The starting design is a 125-residue nanobody directed against fructose-6-phosphate aldolase. All structures and binding outcomes described here are computed, and none comes from an experiment.

Target sequence, possibly a single domain: MGNFIIIKKMDFMYIIKVKGKAKIPDYIQIRDENFVLVAYFRADRPMKNVEKFGLDGKEEALEALIKELPFGKLQKLEL

Starting binder: EVQLQASGGGFVQPGGSLRLSCAASGYIDLFLFMGWFRQAPGKEREFVSAIDLEDDSSTYYADSVKGRFTISRDNSKNTVYLQMNSLRAEDTATYYCAPAEFYGDRWQVASERYWGQGTQVTVSS

Backbone model:
Amino acid sequence: MGNFIIIKKMDFMYIIKVKGKAKIPDYIQIRDENFVLVAYFRADRPMKNVEKFGLDGKEEALEALIKELPFGKLQKLEL
Amino acid sequence: EVQLQASGGGFVQPGGSLRLSCAASGYIDLFLFMGWFRQAPGKEREFVSAIDLEDDSSTYYADSVKGRFTISRDNSKNTVYLQMNSLRAEDTATYYCAPAEFYGDRWQVASERYWGQGTQVTVSS
């Protein structure tokens, strides 16, 4: 599938916040329903390319969600 | 299907050098860390090096390669390199590039969906 990596799954993506250590920052991973990694960024910085994931216009809600996420718990991304 | 293509392996004498390349065109902005991993026959996959793709100055190394290997990235940010100097027989392995993560006090592959064929490095007299 030529566009397998580009998946718009606003209602069925997974998110996890991972605690950093030393020079490694806290970070966010977002995965699609097949658990393919689609976004991977520092928890204290805005997500890049939000429009590719159907999240344009939801940036503030996403940042608020990320601040409240528990570390180490995989959960569905619901905004 | 997208796979990260590692290249630049070869046969080299101990003390020699090789430079590996990882072509990540179109995908390097999707990941926070890119890493090099290696696997020798009959051994488990092991972490070699990682680079922070948002902070080009932050690099990480396995103790066995510190001071000998240097991970870097080109100015276009589409290719990650591993400069391997002072090569030893124990560096013989297939080398792979993949998105990397630091989890559970260790570096590991963040997604195996991008794991490609790898490139062979053989260090022998």

Residues are numbered sequentially along each chain, without an antibody numbering scheme. In CDR1, binder L30 and L32 form backbone hydrogen bonds with Y40 on a target strand, while binder F31 lies against target L37 and Y40. In CDR2, E54 makes a salt bridge with target R45. CDR3 reaches target V18, K21 and V36, and binder F33, Y60, F102 and W107 gather around target I24.

Each mutant is compared with the parent sequence, meaning the best design so far.

## Mutant 1: F31I/L32D/W107V

There is reason to expect that F31I/L32D/W107V makes binding much weaker. The mutant cannot be placed reliably on the target. It removes aromatic rings from target L37, Y40 and I24, and puts a charge where leucine meets target Y27, Y40 and R42. Any of these could be costly.

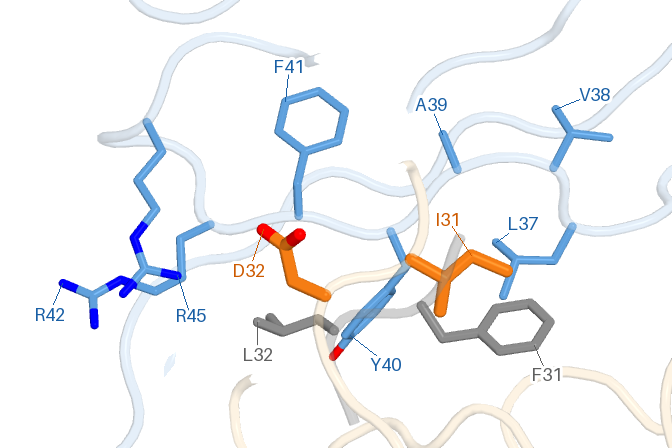
L32D and F31I near target L37, Y40 and R42, with old side chains gray, new ones orange and target residues blue. Throughout, dashed lines are the polar contacts of just the one model drawn; only those that persist from model to model count as bonds in the text.

## Mutant 2: Y103F

Y103F probably brings a loss in affinity. Either ring at this CDR3 position rests on target V18, and binder D105 even adds packing with target K21. The tyrosine hydroxyl appears useful, although the contacts do not show why.

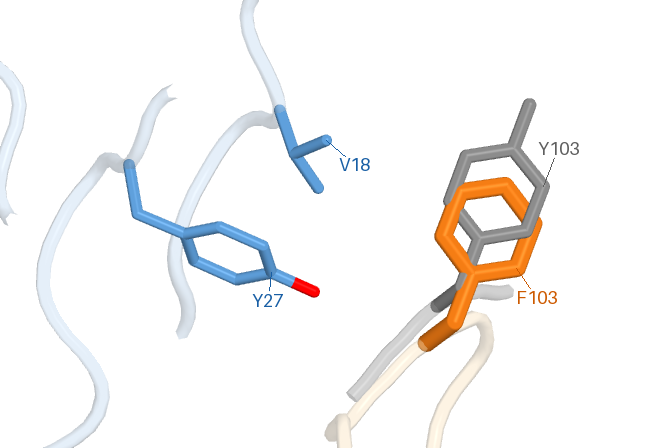
Y103F beside target V18 and Y27.

## Mutant 3: L30M/F31M

With L30M/F31M in place, the binder is predicted to hold the target far more loosely. Both CDR1 positions keep their contacts, and binder M30 also reaches target F53. The contacts leave the loss unexplained, and neither edit can be blamed alone.

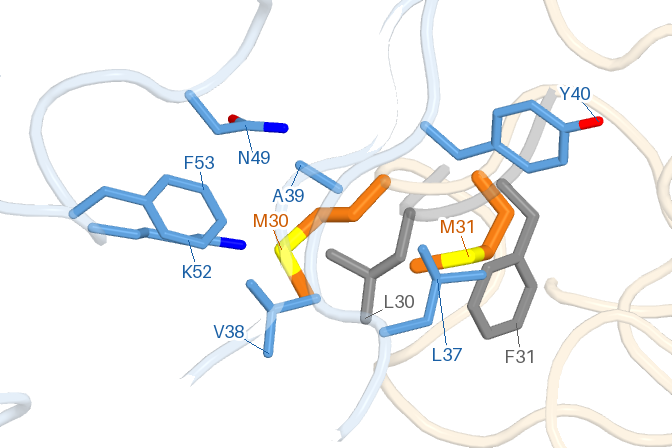
L30M and F31M with target L37, Y40 and F53.

## Mutant 4: L32W

For L32W, the prediction is much looser binding. Leucine fits among target Y27, Y40 and R42 while its backbone pairs with the strand. Tryptophan yields no dependable bound arrangement, which suggests that its double ring is too bulky here.

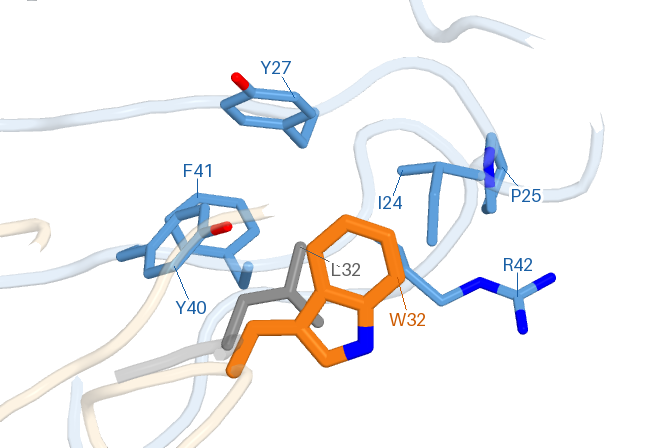
L32W among target Y27, Y40 and R42.

## Mutant 5: L30M/E54D

L30M/E54D can be expected to strengthen binding. Binder M30 keeps the backbone bond to target Y40 and adds contact with V38. In CDR2, the shorter aspartate preserves the salt bridge to target R45 and shifts its packing from R42 to R45. Either edit may improve the fit, and both enter the parent sequence.

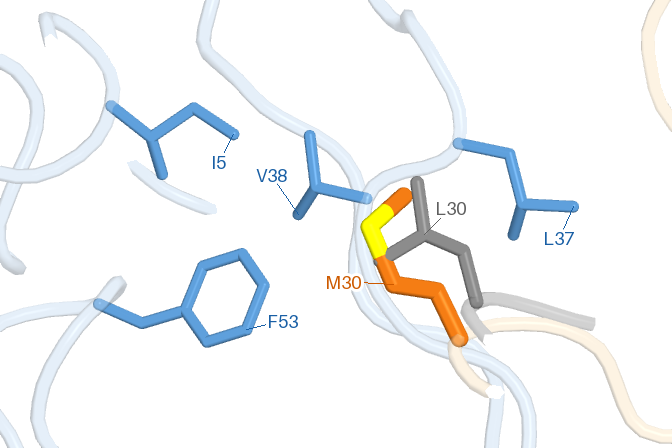
L30M near target L37, V38 and F53.

## Mutant 6: D52V

The likely result of D52V is a large loss in affinity. Binder D52 has no persistent target contact, yet the valine mutant has no trustworthy placement. The aspartate may support the shape of CDR2 through polar interactions that valine cannot make.

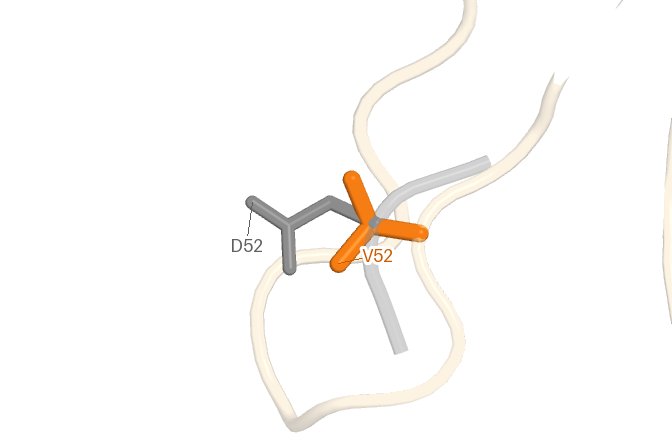
D52V, with no target residue close enough to draw.

## Mutant 7: Y103D

Once Y103D is introduced, modelled binding becomes far looser. The contact with target V18 disappears, as does the salt bridge from binder D105 to target K21. A short, charged side chain is probably a poor replacement for a ring against nonpolar valine.

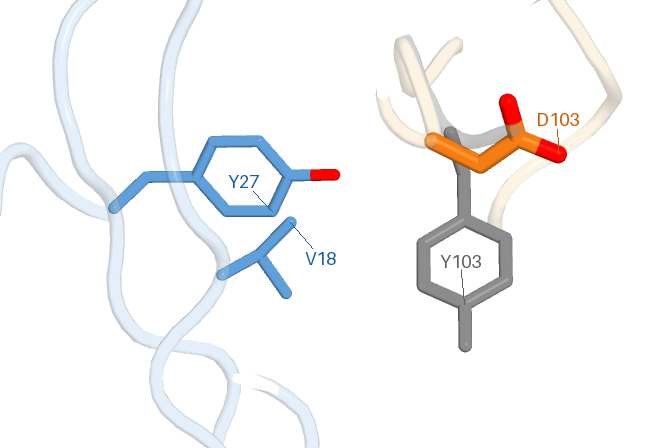
Y103D beside target V18 and Y27.

## Mutant 8: R113N

For R113N, the prediction is tighter binding. Both side chains at this CDR3 position touch target V36, so the contacts offer no explanation. Removing a positive charge may help against a site rich in lysine and arginine. The edit joins the parent sequence.

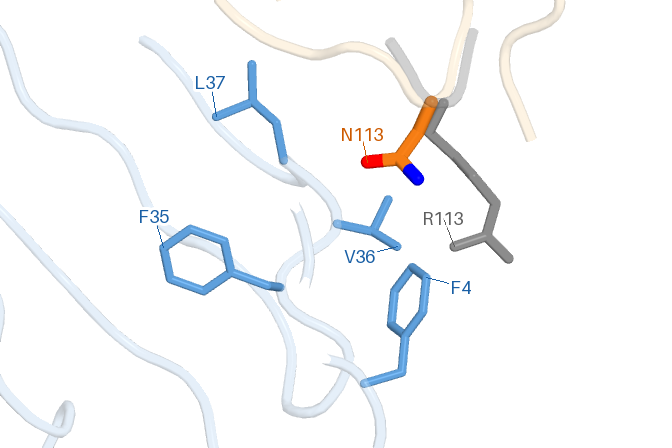
R113N near target F35, V36 and L37.

## Mutant 9: D54G/F102I/Y103S

D54G/F102I/Y103S is expected to weaken binding greatly. It removes the carboxylate paired with target R45 and the rings lying on target I24 and V18. No reliable complex emerges, and the three effects cannot be separated.

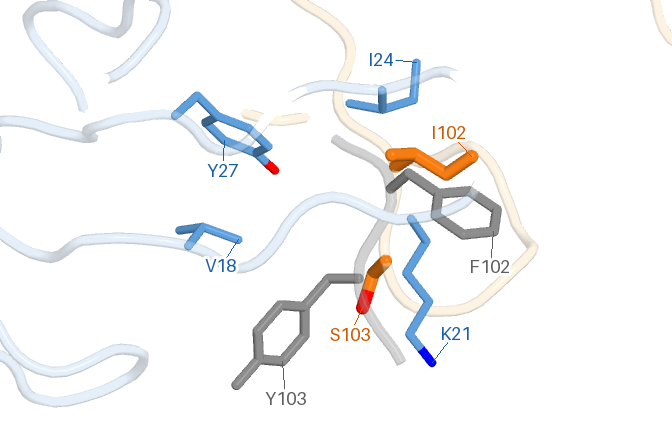
F102I and Y103S with target V18, K21, I24 and Y27.

## Mutant 10: A100Y

A100Y probably costs affinity. This CDR3 residue bonds to target Y40 through its backbone, before and after the edit. The added ring finds no target partner and may simply crowd the binder's own loop.

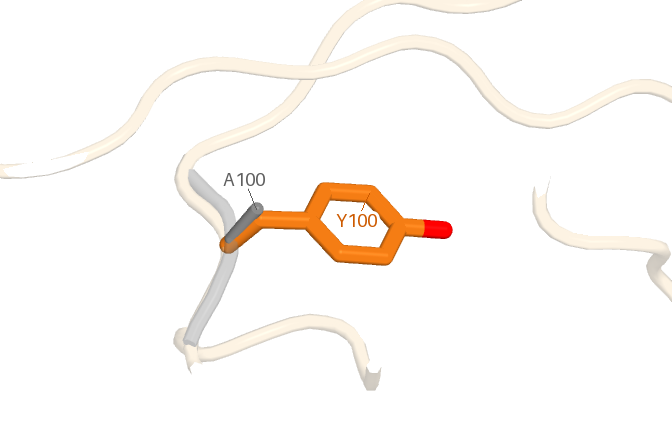
A100Y, with no target residue within drawing distance.

## Mutant 11: F31M/S57D/E101Q

With F31M/S57D/E101Q, the binder is predicted to hold the target more tightly. M31 retains target L37 and Y40 and adds V38. Binder Q101 keeps the hydrogen bond to target Q29, while D57 in CDR2 makes no lasting contact. Elsewhere, binder M30 trades target V38 for A39 and K48, and binder Y27 replaces Y114 in bonding to the backbone of target L37.

Flexible methionine may let CDR1 settle along the strand. However, the same methionine pair fares badly in mutant 3, so any benefit seems to depend on the surrounding sequence, and the other edits may be responsible. All three are carried into the parent sequence.

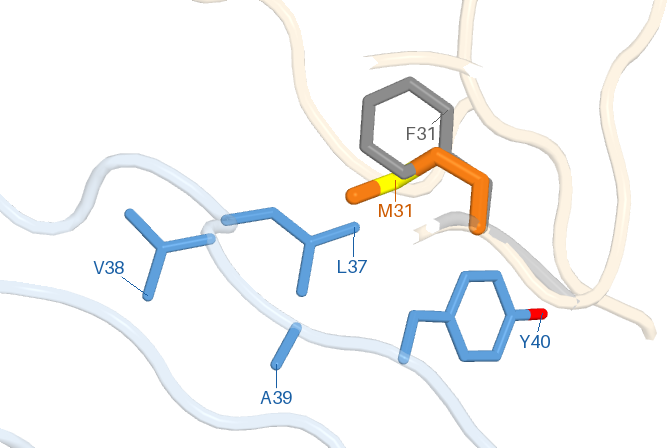
F31M along target L37, V38, A39 and Y40.

## Mutant 12: M31Y/S111I

For M31Y/S111I, computed binding is much looser. I111 in CDR3 touches target L37 as serine does, but Y31 gives up target V38. Binder M30 loses target K48 and N49, and binder Y27 loses its hydrogen bond. Disturbed CDR1 packing may outweigh the new contacts, which include a salt bridge from binder D54 to target K48.

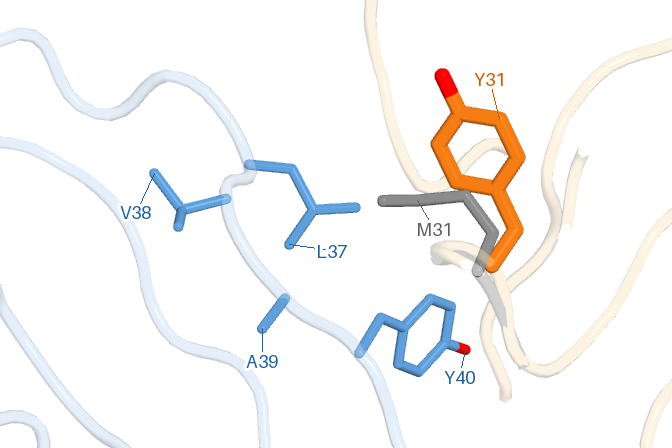
M31Y along target L37, V38, A39 and Y40.

## Mutant 13: F33M

There is reason to expect that F33M makes binding much weaker. This CDR1 side chain keeps target Y40 but moves from I24 to target Y27. Binder M30 and Y27 also lose contacts, although others form in CDR2 and CDR3. Because the edit stands alone, it suggests that the flat, rigid ring provides support that methionine cannot.

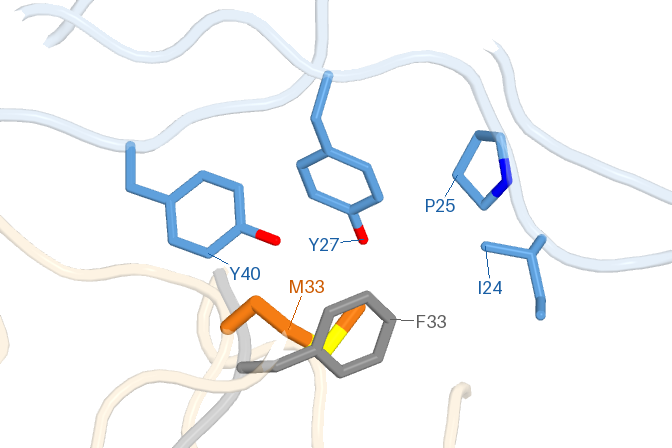
F33M among target I24, P25, Y27 and Y40.

## Mutant 14: F33M/Q108E/Y114F

The likely result of F33M/Q108E/Y114F is a loss in affinity. Here M33 retains target I24 and Y40. In CDR3, F114 still touches target V36, and position 108 remains without a steady partner. The unchanged contacts do not explain the loss, though it fits a preference for phenylalanine at binder position 33.

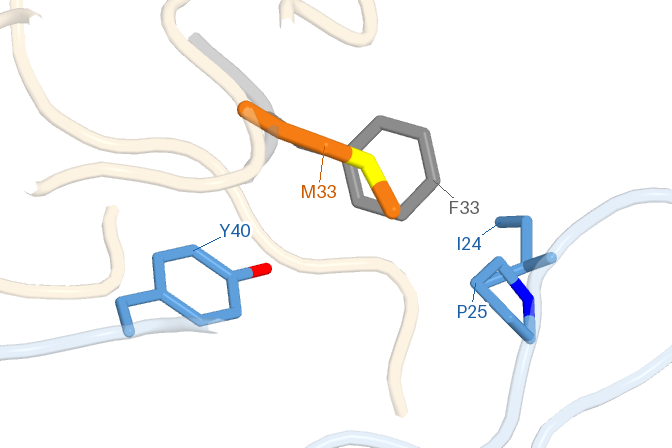
F33M beside target I24, P25 and Y40.

## Mutant 15: F33M/S58A

Once F33M/S58A is introduced, modelled binding is far looser. M33 again exchanges target I24 for Y27, while binder M31 loses target Y40 and binder L32 loses target Y27. Position 58 in CDR2 has no stable contact either way, and mutant 13 suggests that F33M is enough to explain the decline.

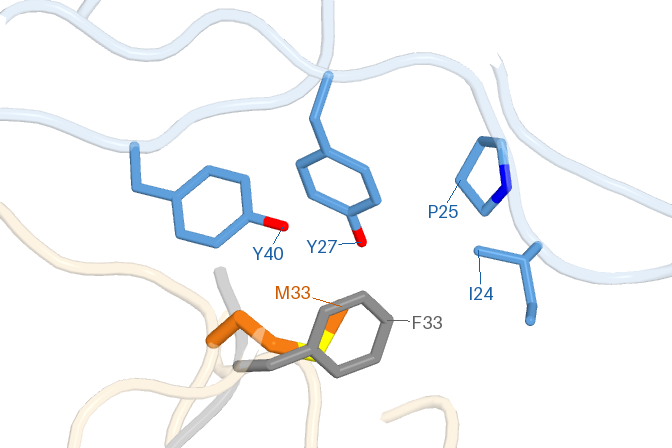
F33M with target I24, P25, Y27 and Y40.

## Mutant 16: L32F/S58G/N113E

For L32F/S58G/N113E, the prediction is looser binding. F32 keeps leucine's contacts and adds target P25, binder E113 still meets target V36, and binder G58 has no regular partner. However, binder F33 loses target Y40, and binder D54 swaps a salt bridge with target R42 for one with K48. Together with L32W, this suggests that extra bulk at position 32 displaces neighbours, though the other edits may contribute.

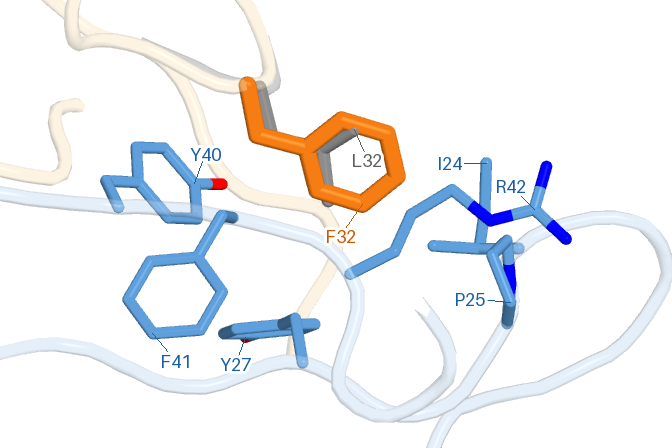
L32F among target P25, Y27, Y40 and R42.

## Mutant 17: M31L/D54E/Y114T

M31L/D54E/Y114T can be expected to weaken binding. Each edit gives something up. L31 keeps target Y40 but loses L37 and V38, binder E54 bridges to target R45 but no longer to R42, and binder T114 falls away from target V36. These losses may share responsibility.

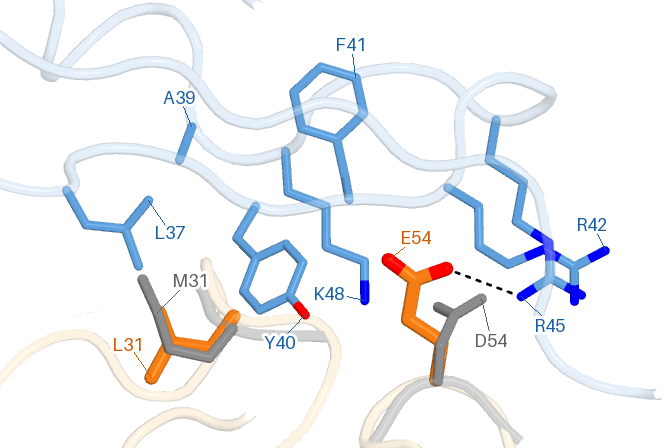
D54E and M31L with target L37, Y40, R42 and R45.

## The resulting design

The best design overall is mutant 11, which carries L30M/F31M/E54D/S57D/E101Q/R113N. Its interface is modelled with confidence, and it is predicted to bind far better than the starting design.

Final binder: EVQLQASGGGFVQPGGSLRLSCAASGYIDMMLFMGWFRQAPGKEREFVSAIDLDDDDSTYYADSVKGRFTISRDNSKNTVYLQMNSLRAEDTATYYCAPAQFYGDRWQVASENYWGQGTQVTVSS

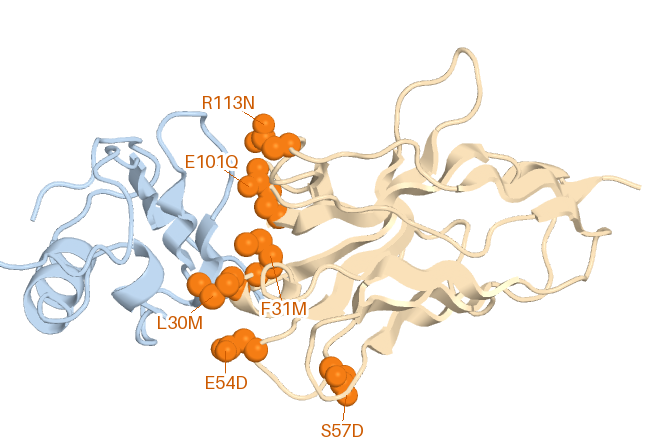
The whole final complex, with the target pale blue, the binder pale orange and side chains that differ from the start as orange spheres.

The predictions favor a binder whose CDR1 pairs with the backbone of target Y40 and covers that strand with nonpolar side chains of the right size. Leucine suits binder position 32 and phenylalanine suits 33, while methionines at 30 and 31 work together in the company of the other retained edits. Aromatic residues around target I24 and a tyrosine at binder 103, against target V18, extend this packing.

Around it, the favored design answers the target's positive charges with aspartates: binder D54 faces target R42 and R45, and binder D105 faces target K21. Neutral asparagine is preferred to arginine at binder 113. Within the binder, the predictions argue against bulk or charge at 32, methionine at 33, a large ring at 100, replacing tyrosine at 103, and valine in place of D52, even though that aspartate makes no steady contact with the target.